A tryptophan on a helix of the target, an ACT domain-containing protein, is the landmark of this site. Nearby runs a β-strand that pairs with a strand of the 94-residue minibinder.

Target: MTPKIAGLLTATGHQITVRTSSGGMRVAAIWQVLMPVARDIECVRIVTNSERGFEDMTISFSETIPGSLNAVLRQFEKMTWVATAQLC

Starting binder: SLAKLMSPKTIEEILENEILGILRGLKPGQAKKAKRRTQDVIKKYGLDIKFNLEESPKGKYLLEIEIDLKGYSLETKEVYFDFPDKAREIINNN

Predicted starting complex, target first:
């Protein structure tokens, strides 16, 4: 067991969080969208919460990645299995 | 590790098909078994993945998985994302 998850994702760059309902996350489809920016990814975190009925994937990017993340966000927003997508 | 070199699967394939698949079918009271199976997958593929799985008294689960890619070379990061045919197949079949 590795209980270090809480508080570890203090990112210095932008994050995108993709939320689905339980069982709805399609990691392969997310990866396909992320391929053009794969070099800028610093961390991926997945949270599955059965009590609240959601699955989140949070992708953390380096500080040096400019502006292309809006295009990534729009790709996630078009996916019918994505409940929300947020850029922070 | 040698197991990592002999297994061509990407982290995406392992996450979706082997780890999340276990947890999506998780029933109350099965957290210990699911935790062991997840640890076995991580060990089998030599993954640098951290996870935490908690079960509430009501049999609800919180799973947290973290993959820290800081310090990986660009080539190593691309191995985690080099699976376009697999991703396309999944998208097209739904």
């Amino acid at each position: 067991m590795t209980p270090k998850i809480a508080g570890l994702l203090t990112a210095t760059g932008h994050q995108i969080t993709v939320r689905t309902s339980s069982g709805g996350m399609r990691v392969a489809a997310i990866w396909q969208v992320l391929m053009p920016v794969a070099r800028d990814i610093e961390c991926v975190r997945i949270v599955t919460n059965s009590e609240r009925g959601f699955e989140d994937m949070t992708i953390s990017f380096s500080e040096t990645i400019p502006g292309s993340l809006n295009a990534v966000l729009r790709q996630f927003e078009k996916m019918t299995w994505v409940a929300t997508a947020q850029l922070c | 590790s040698l197991a990592k070199l002999m297994s061509p699967k990407t982290i995406e394939e392992i996450l979706e098909n082997e780890i999340l698949g276990i947890l999506r079918g998780l029933k109350p009271g099965q957290a210990k078994k699911a935790k062991r199976r997840t640890q076995d997958v991580i060990k089998k593929y030599g993954l640098d993945i951290k996870f935490n799985l908690e079960e509430s008294p009501k049999g609800k689960y919180l799973l947290e998985i973290e993959i820290d890619l800081k310090g990986y070379s660009l080539e190593t990061k691309e191995v985690y994302f080099d699976f376009p045919d697999k991703a396309r197949e999944i998208i097209n079949n739904n």

Every structure and outcome here is computed rather than measured, by predicting the complex and assessing its interface. Each trial modifies the reference, the best binder so far.

## Trial 1: Glu12Met and Glu16Phe

With Glu12Met and Glu16Phe in helix 1, binding is expected to decrease relative to the reference. Met12 keeps target Trp31 but leaves Val27 and Ala28, and Phe16 cannot make the glutamate's hydrogen bond to the target's Val27 backbone. The added hydrophobic surface apparently fails to repay these losses.

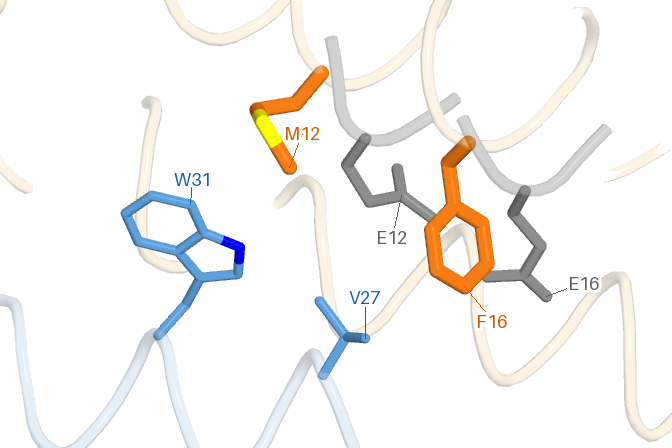
Glu12Met and Glu16Phe near target Val27 and Trp31, with old side chains gray, new ones orange and target residues blue. Each close-up shows one of several predicted models, with close polar atoms joined by dashes; the text goes by what most predictions agree on, which may be fewer bonds.

## Trial 2: Ile65Asp and Asn94His

Built from the same reference, the Ile65Asp and Asn94His variant is predicted to be a far weaker binder. Ile65, in strand 2, pairs with target Ile46, and the terminal Asn94 rests on target Arg26. The variant cannot be placed reliably, so a charge beside hydrophobic Ile46 is only a plausible cause.

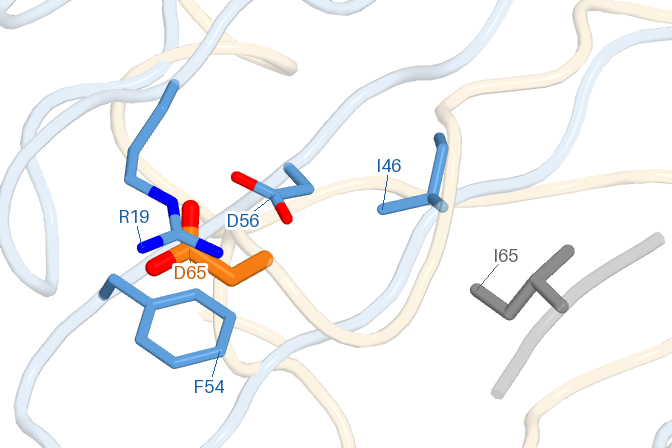
Ile65Asp, overlaid on the earlier pose, near target Arg19, Ile46, Phe54 and Asp56.

## Trial 3: Pro8Ala and Ser56Asn

Pro8Ala in helix 1 and Ser56Asn in strand 1 are together predicted to be strongly affinity-enhancing, giving a new reference. Ala8 gains a backbone hydrogen bond to target Trp31 and contact with Met35, while Asn56 only grazes target Glu51. Binder Leu15 and Ile19 also reach target Val44 and Ile46, respectively. Removing proline may let the helix settle better, though neither change is tested alone.

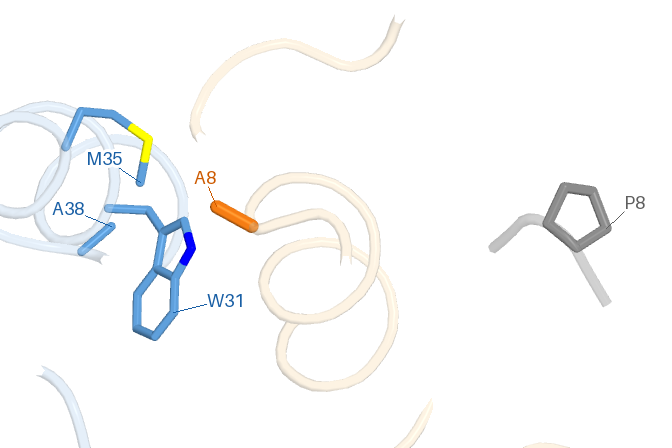
Pro8Ala near target Trp31, Met35 and Ala38.

## Trial 4: Leu63Asn and Leu69Arg

Once Leu63Asn enters strand 2 and Leu69Arg the following loop, binding is expected to fall sharply. Both positions keep their backbone pairing, and Asn63 adds a hydrogen bond to target Thr48. However, Arg69 loses the packing against target Glu42, the binder shifts, and its Ala8 disengages. The leucines may help hold the binder in position.

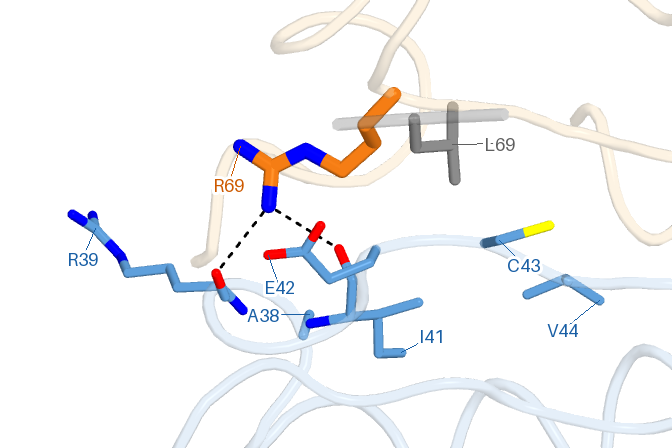
Leu69Arg near target Ile41, Glu42, Cys43 and Val44.

## Trial 5: Asn56Arg and Leu62His

The Asn56Arg and Leu62His variant is modelled as neither stronger nor weaker than the reference, which stays. Arg56 forms a salt bridge with target Glu51, while position 62, in strand 2, trades target Asn49 for Val47. The charge pair may gain little over its interactions with water.

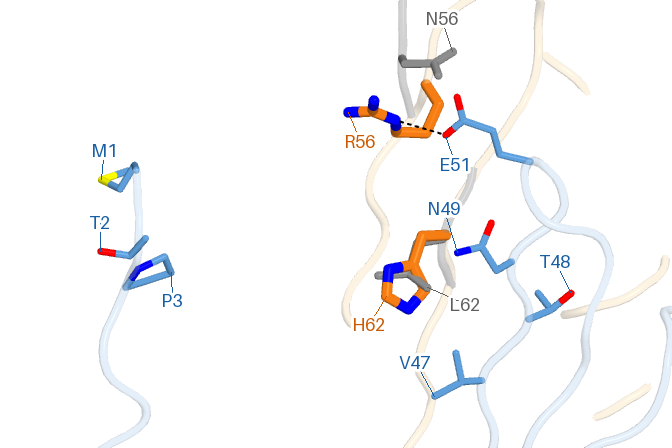
Asn56Arg and Leu62His near target Val47, Asn49 and Glu51.

## Trial 6: Gly59Asn and Tyr61Asn

The prediction classes Gly59Asn with Tyr61Asn, both in strand 2, as strongly affinity-reducing. Asn59 makes only glancing contact. Asn61 still pairs with target Ser50 and hydrogen-bonds to Glu51, but lacks the tyrosine's packing against target Thr48 and Ser50. The cost could lie in the missing ring or in losing glycine's backbone freedom.

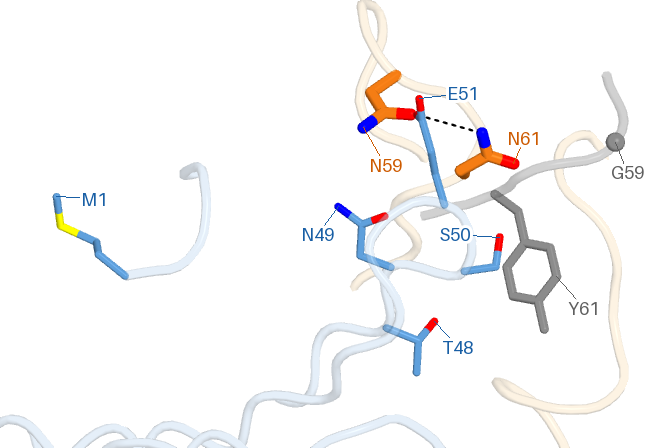
Gly59Asn and Tyr61Asn near target Thr48, Asn49, Ser50 and Glu51.

## Trial 7: Leu15Ile and Leu23Glu

With Leu15Ile and Leu23Glu in helix 1, binding is expected to drop steeply. In the reference, Leu15 touches target Val27, Trp31, Val44 and Ile46, and Leu23 touches target Ile46 and Thr48. The variant has no dependable placement. A charge against this nonpolar patch and a β-branched residue in the helix are both possible reasons.

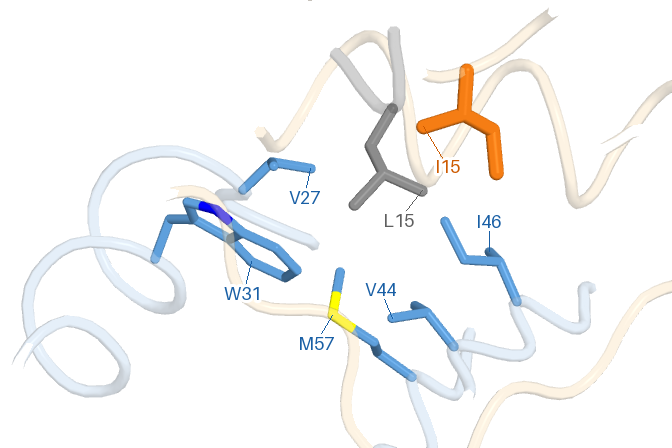
Leu15Ile, overlaid on the earlier pose, near target Val27, Trp31, Val44 and Ile46.

## Trial 8: Gly21Pro and Pro84Ile

The Gly21Pro and Pro84Ile variant is predicted to be the stronger binder and becomes the reference. In helix 3, Ile84 lies against target Val44 and Ile46, where proline made no lasting contact. Position 21, in helix 1, has no consistent partner before or after. The binder shifts, losing its Ala8 contacts while its Asn52 reaches target Lys4. The new hydrophobic packing is a likely explanation, but Pro21 could contribute by reshaping helix 1.

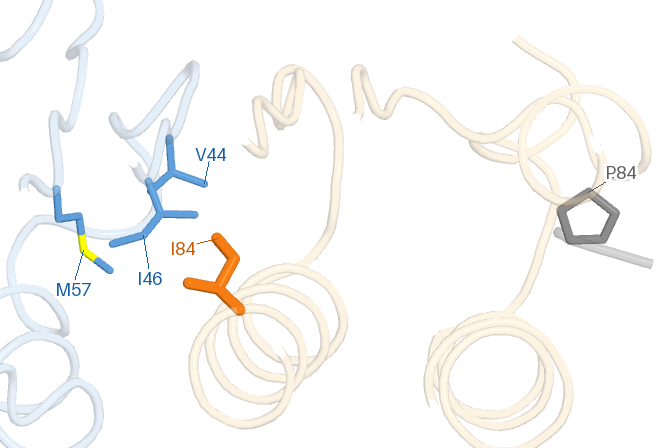
Pro84Ile near target Val44, Ile46 and Met57.

## Trial 9: Ile65Gln and Asn92Lys

Ile65Gln with Asn92Lys is computed to be affinity-neutral and is not kept. Gln65 preserves both pairing and packing with target Ile46. Lys92, in helix 3, exchanges a hydrogen bond to target Glu55 for contact with Gly23. Position 65 thus accepts a polar residue here, so any harm from the earlier aspartate may reflect its charge or poor fit to a strand.

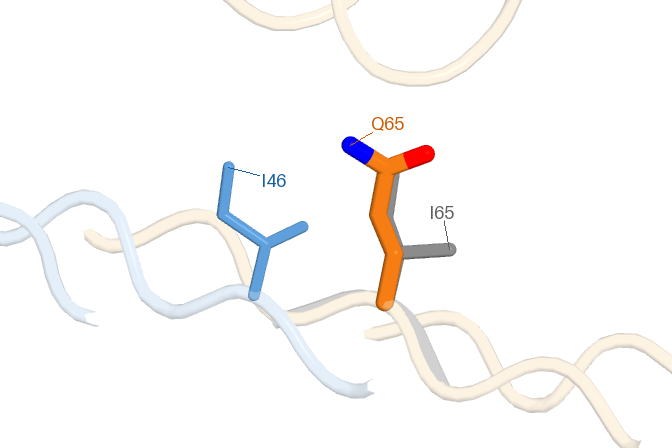
Ile65Gln beside target Ile46.

## Trial 10: Phe81Val and Asn92Gln

With Phe81Val and Asn92Gln in helix 3, binding is expected to stay level, and the reference stands. Phe81 spans target Val27, Trp31, Leu34, Val44 and Met57, whereas valine reaches only Trp31. Gln92 keeps the hydrogen bond to target Glu55 and adds one to Ser22. The effects may cancel, or both may be small.

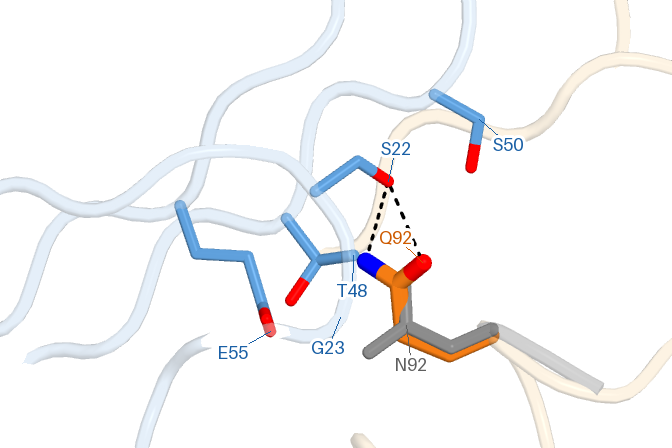
Asn92Gln near target Ser22, Gly23, Thr48 and Glu55.

## Trial 11: Asp68Pro and Lys77Ile

The Asp68Pro and Lys77Ile variant is predicted to bind about as well as the reference, and is set aside. Position 68, in strand 2, only brushes the target either way. Ile77, in helix 3, keeps target Trp31 but loses lysine's hydrogen bonds to the target backbone at Ala38, Arg39 and Ile41, suggesting these are dispensable.

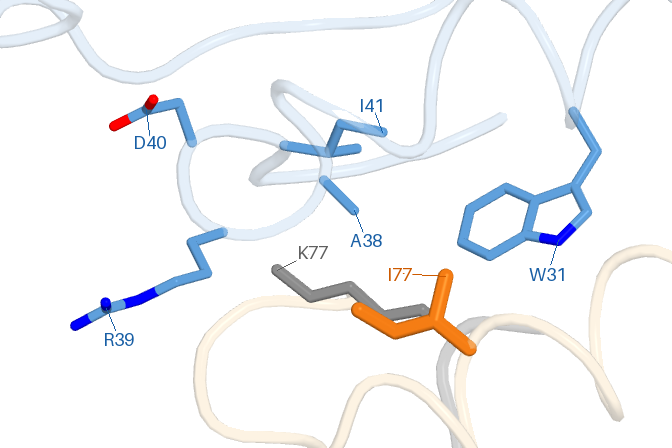
Lys77Ile near target Trp31, Ala38, Arg39 and Ile41.

## Trial 12: Leu74Val and Asn92Arg

Leu74Val and Asn92Arg, at opposite ends of helix 3, are modelled as affinity-neutral and are not adopted. Val74 retains target Trp31 and adds Ala38 and Arg39, while Arg92 gives up the bond to target Glu55 and rests on Gly23. Position 92 appears permissive toward polar residues.

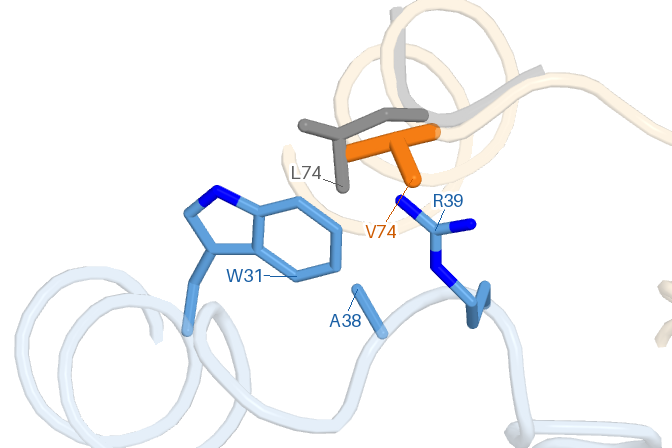
Leu74Val near target Trp31, Ala38 and Arg39.

## Trial 13: Thr10Glu and Gly25Ala

After Thr10Glu and Gly25Ala, binding is expected to match the reference, which remains in place. Neither helix 1 position holds a contact with the target before or after. Both new residues generally suit helices, but that brings no evident benefit at the interface.

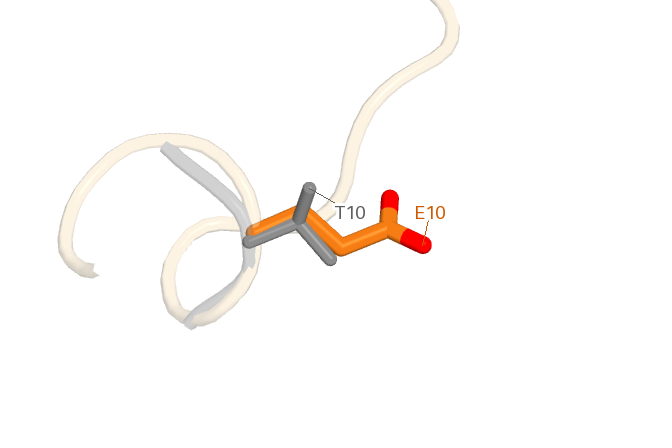
Thr10Glu, with no target residue near enough to draw.

## Trial 14: Phe81Ile and Ile84Phe

The Phe81Ile and Ile84Phe variant is predicted to be neither stronger nor weaker, so the reference is unchanged. Ile81 retains only target Trp31, while Phe84 covers target Val44 and Ile46 as isoleucine does. This patch seems to accept more than one arrangement of hydrophobic side chains.

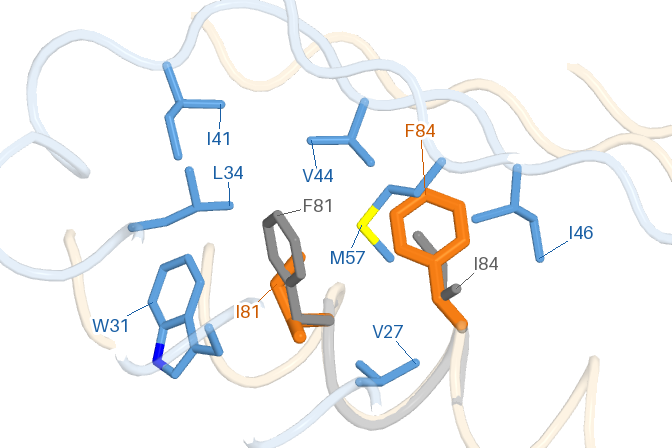
Phe81Ile and Ile84Phe near target Trp31, Leu34, Val44 and Ile46.

## Trial 15: Leu62Tyr and Glu66Gln

Leu62Tyr with Glu66Gln, in strand 2, is classed as affinity-neutral by the prediction and is not carried forward. Tyr62 keeps target Asn49 and swaps Met1 for Val47. Gln66 keeps target Cys43 and Arg45 but releases Leu8 and Leu9. Contacts with the target's N-terminal loop may therefore be worth little.

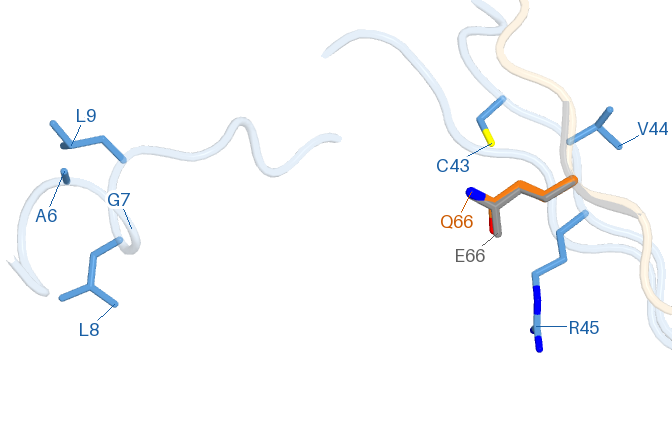
Glu66Gln near target Leu8, Leu9, Cys43 and Arg45.

## Trial 16: Asn56Ser and Lys77Ile

With Asn56Ser and Lys77Ile, binding is expected to stay level, and the reference holds. Ser56 touches target Met1 as asparagine does, and Ile77 again keeps target Trp31 without lysine's hydrogen bonds. That serine can return hints that Pro8Ala mattered more in trial 3, although the pose has since moved.

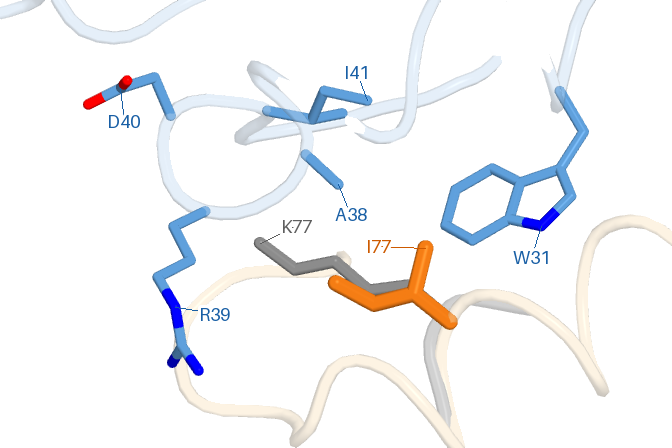
Lys77Ile beside target Trp31 and the stretch from Ala38 to Ile41.

## What the target wants

The best design comes from trial 8. It carries Pro8Ala, Gly21Pro, Ser56Asn and Pro84Ile, and is predicted to bind far better than the start, with a confidently modelled interface.

Final binder: SLAKLMSAKTIEEILENEILPILRGLKPGQAKKAKRRTQDVIKKYGLDIKFNLEENPKGKYLLEIEIDLKGYSLETKEVYFDFIDKAREIINNN

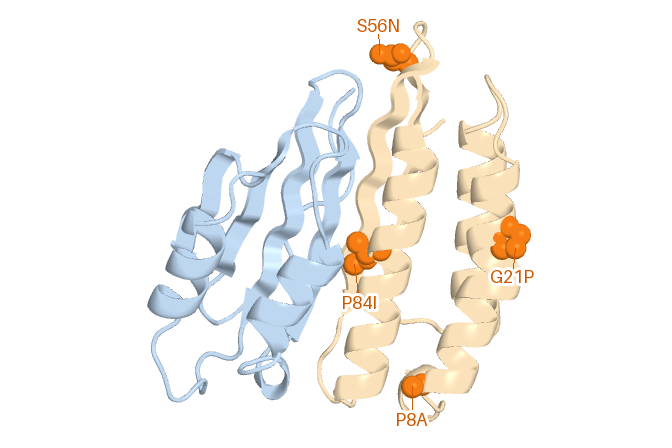
The final complex, with the target pale blue, the binder pale orange and side chains that differ from the start as orange spheres.

The predictions favor a binder that extends the target's sheet, with binder residues 61, 63, 65, 67, 69 and 70 pairing along the target backbone from Ser50 to Glu42. They also favor hydrophobic cover for target Val27, Trp31, Val44 and Ile46. Binder position 84 takes isoleucine or phenylalanine, and 81 takes phenylalanine, isoleucine or valine, in the combinations tried. Binder Glu64 and Arg88 form salt bridges with target Arg45 and Glu55, though their worth is untested, while polar contacts from binder positions 56, 77 and 92 appear interchangeable or optional.

Because the changes come in pairs, individual blame is uncertain. Still, the predictions favor keeping binder Leu15, Gly59, Tyr61, Leu63 and Leu69, and avoiding acidic side chains at binder positions 23 and 65, beside target Ile46.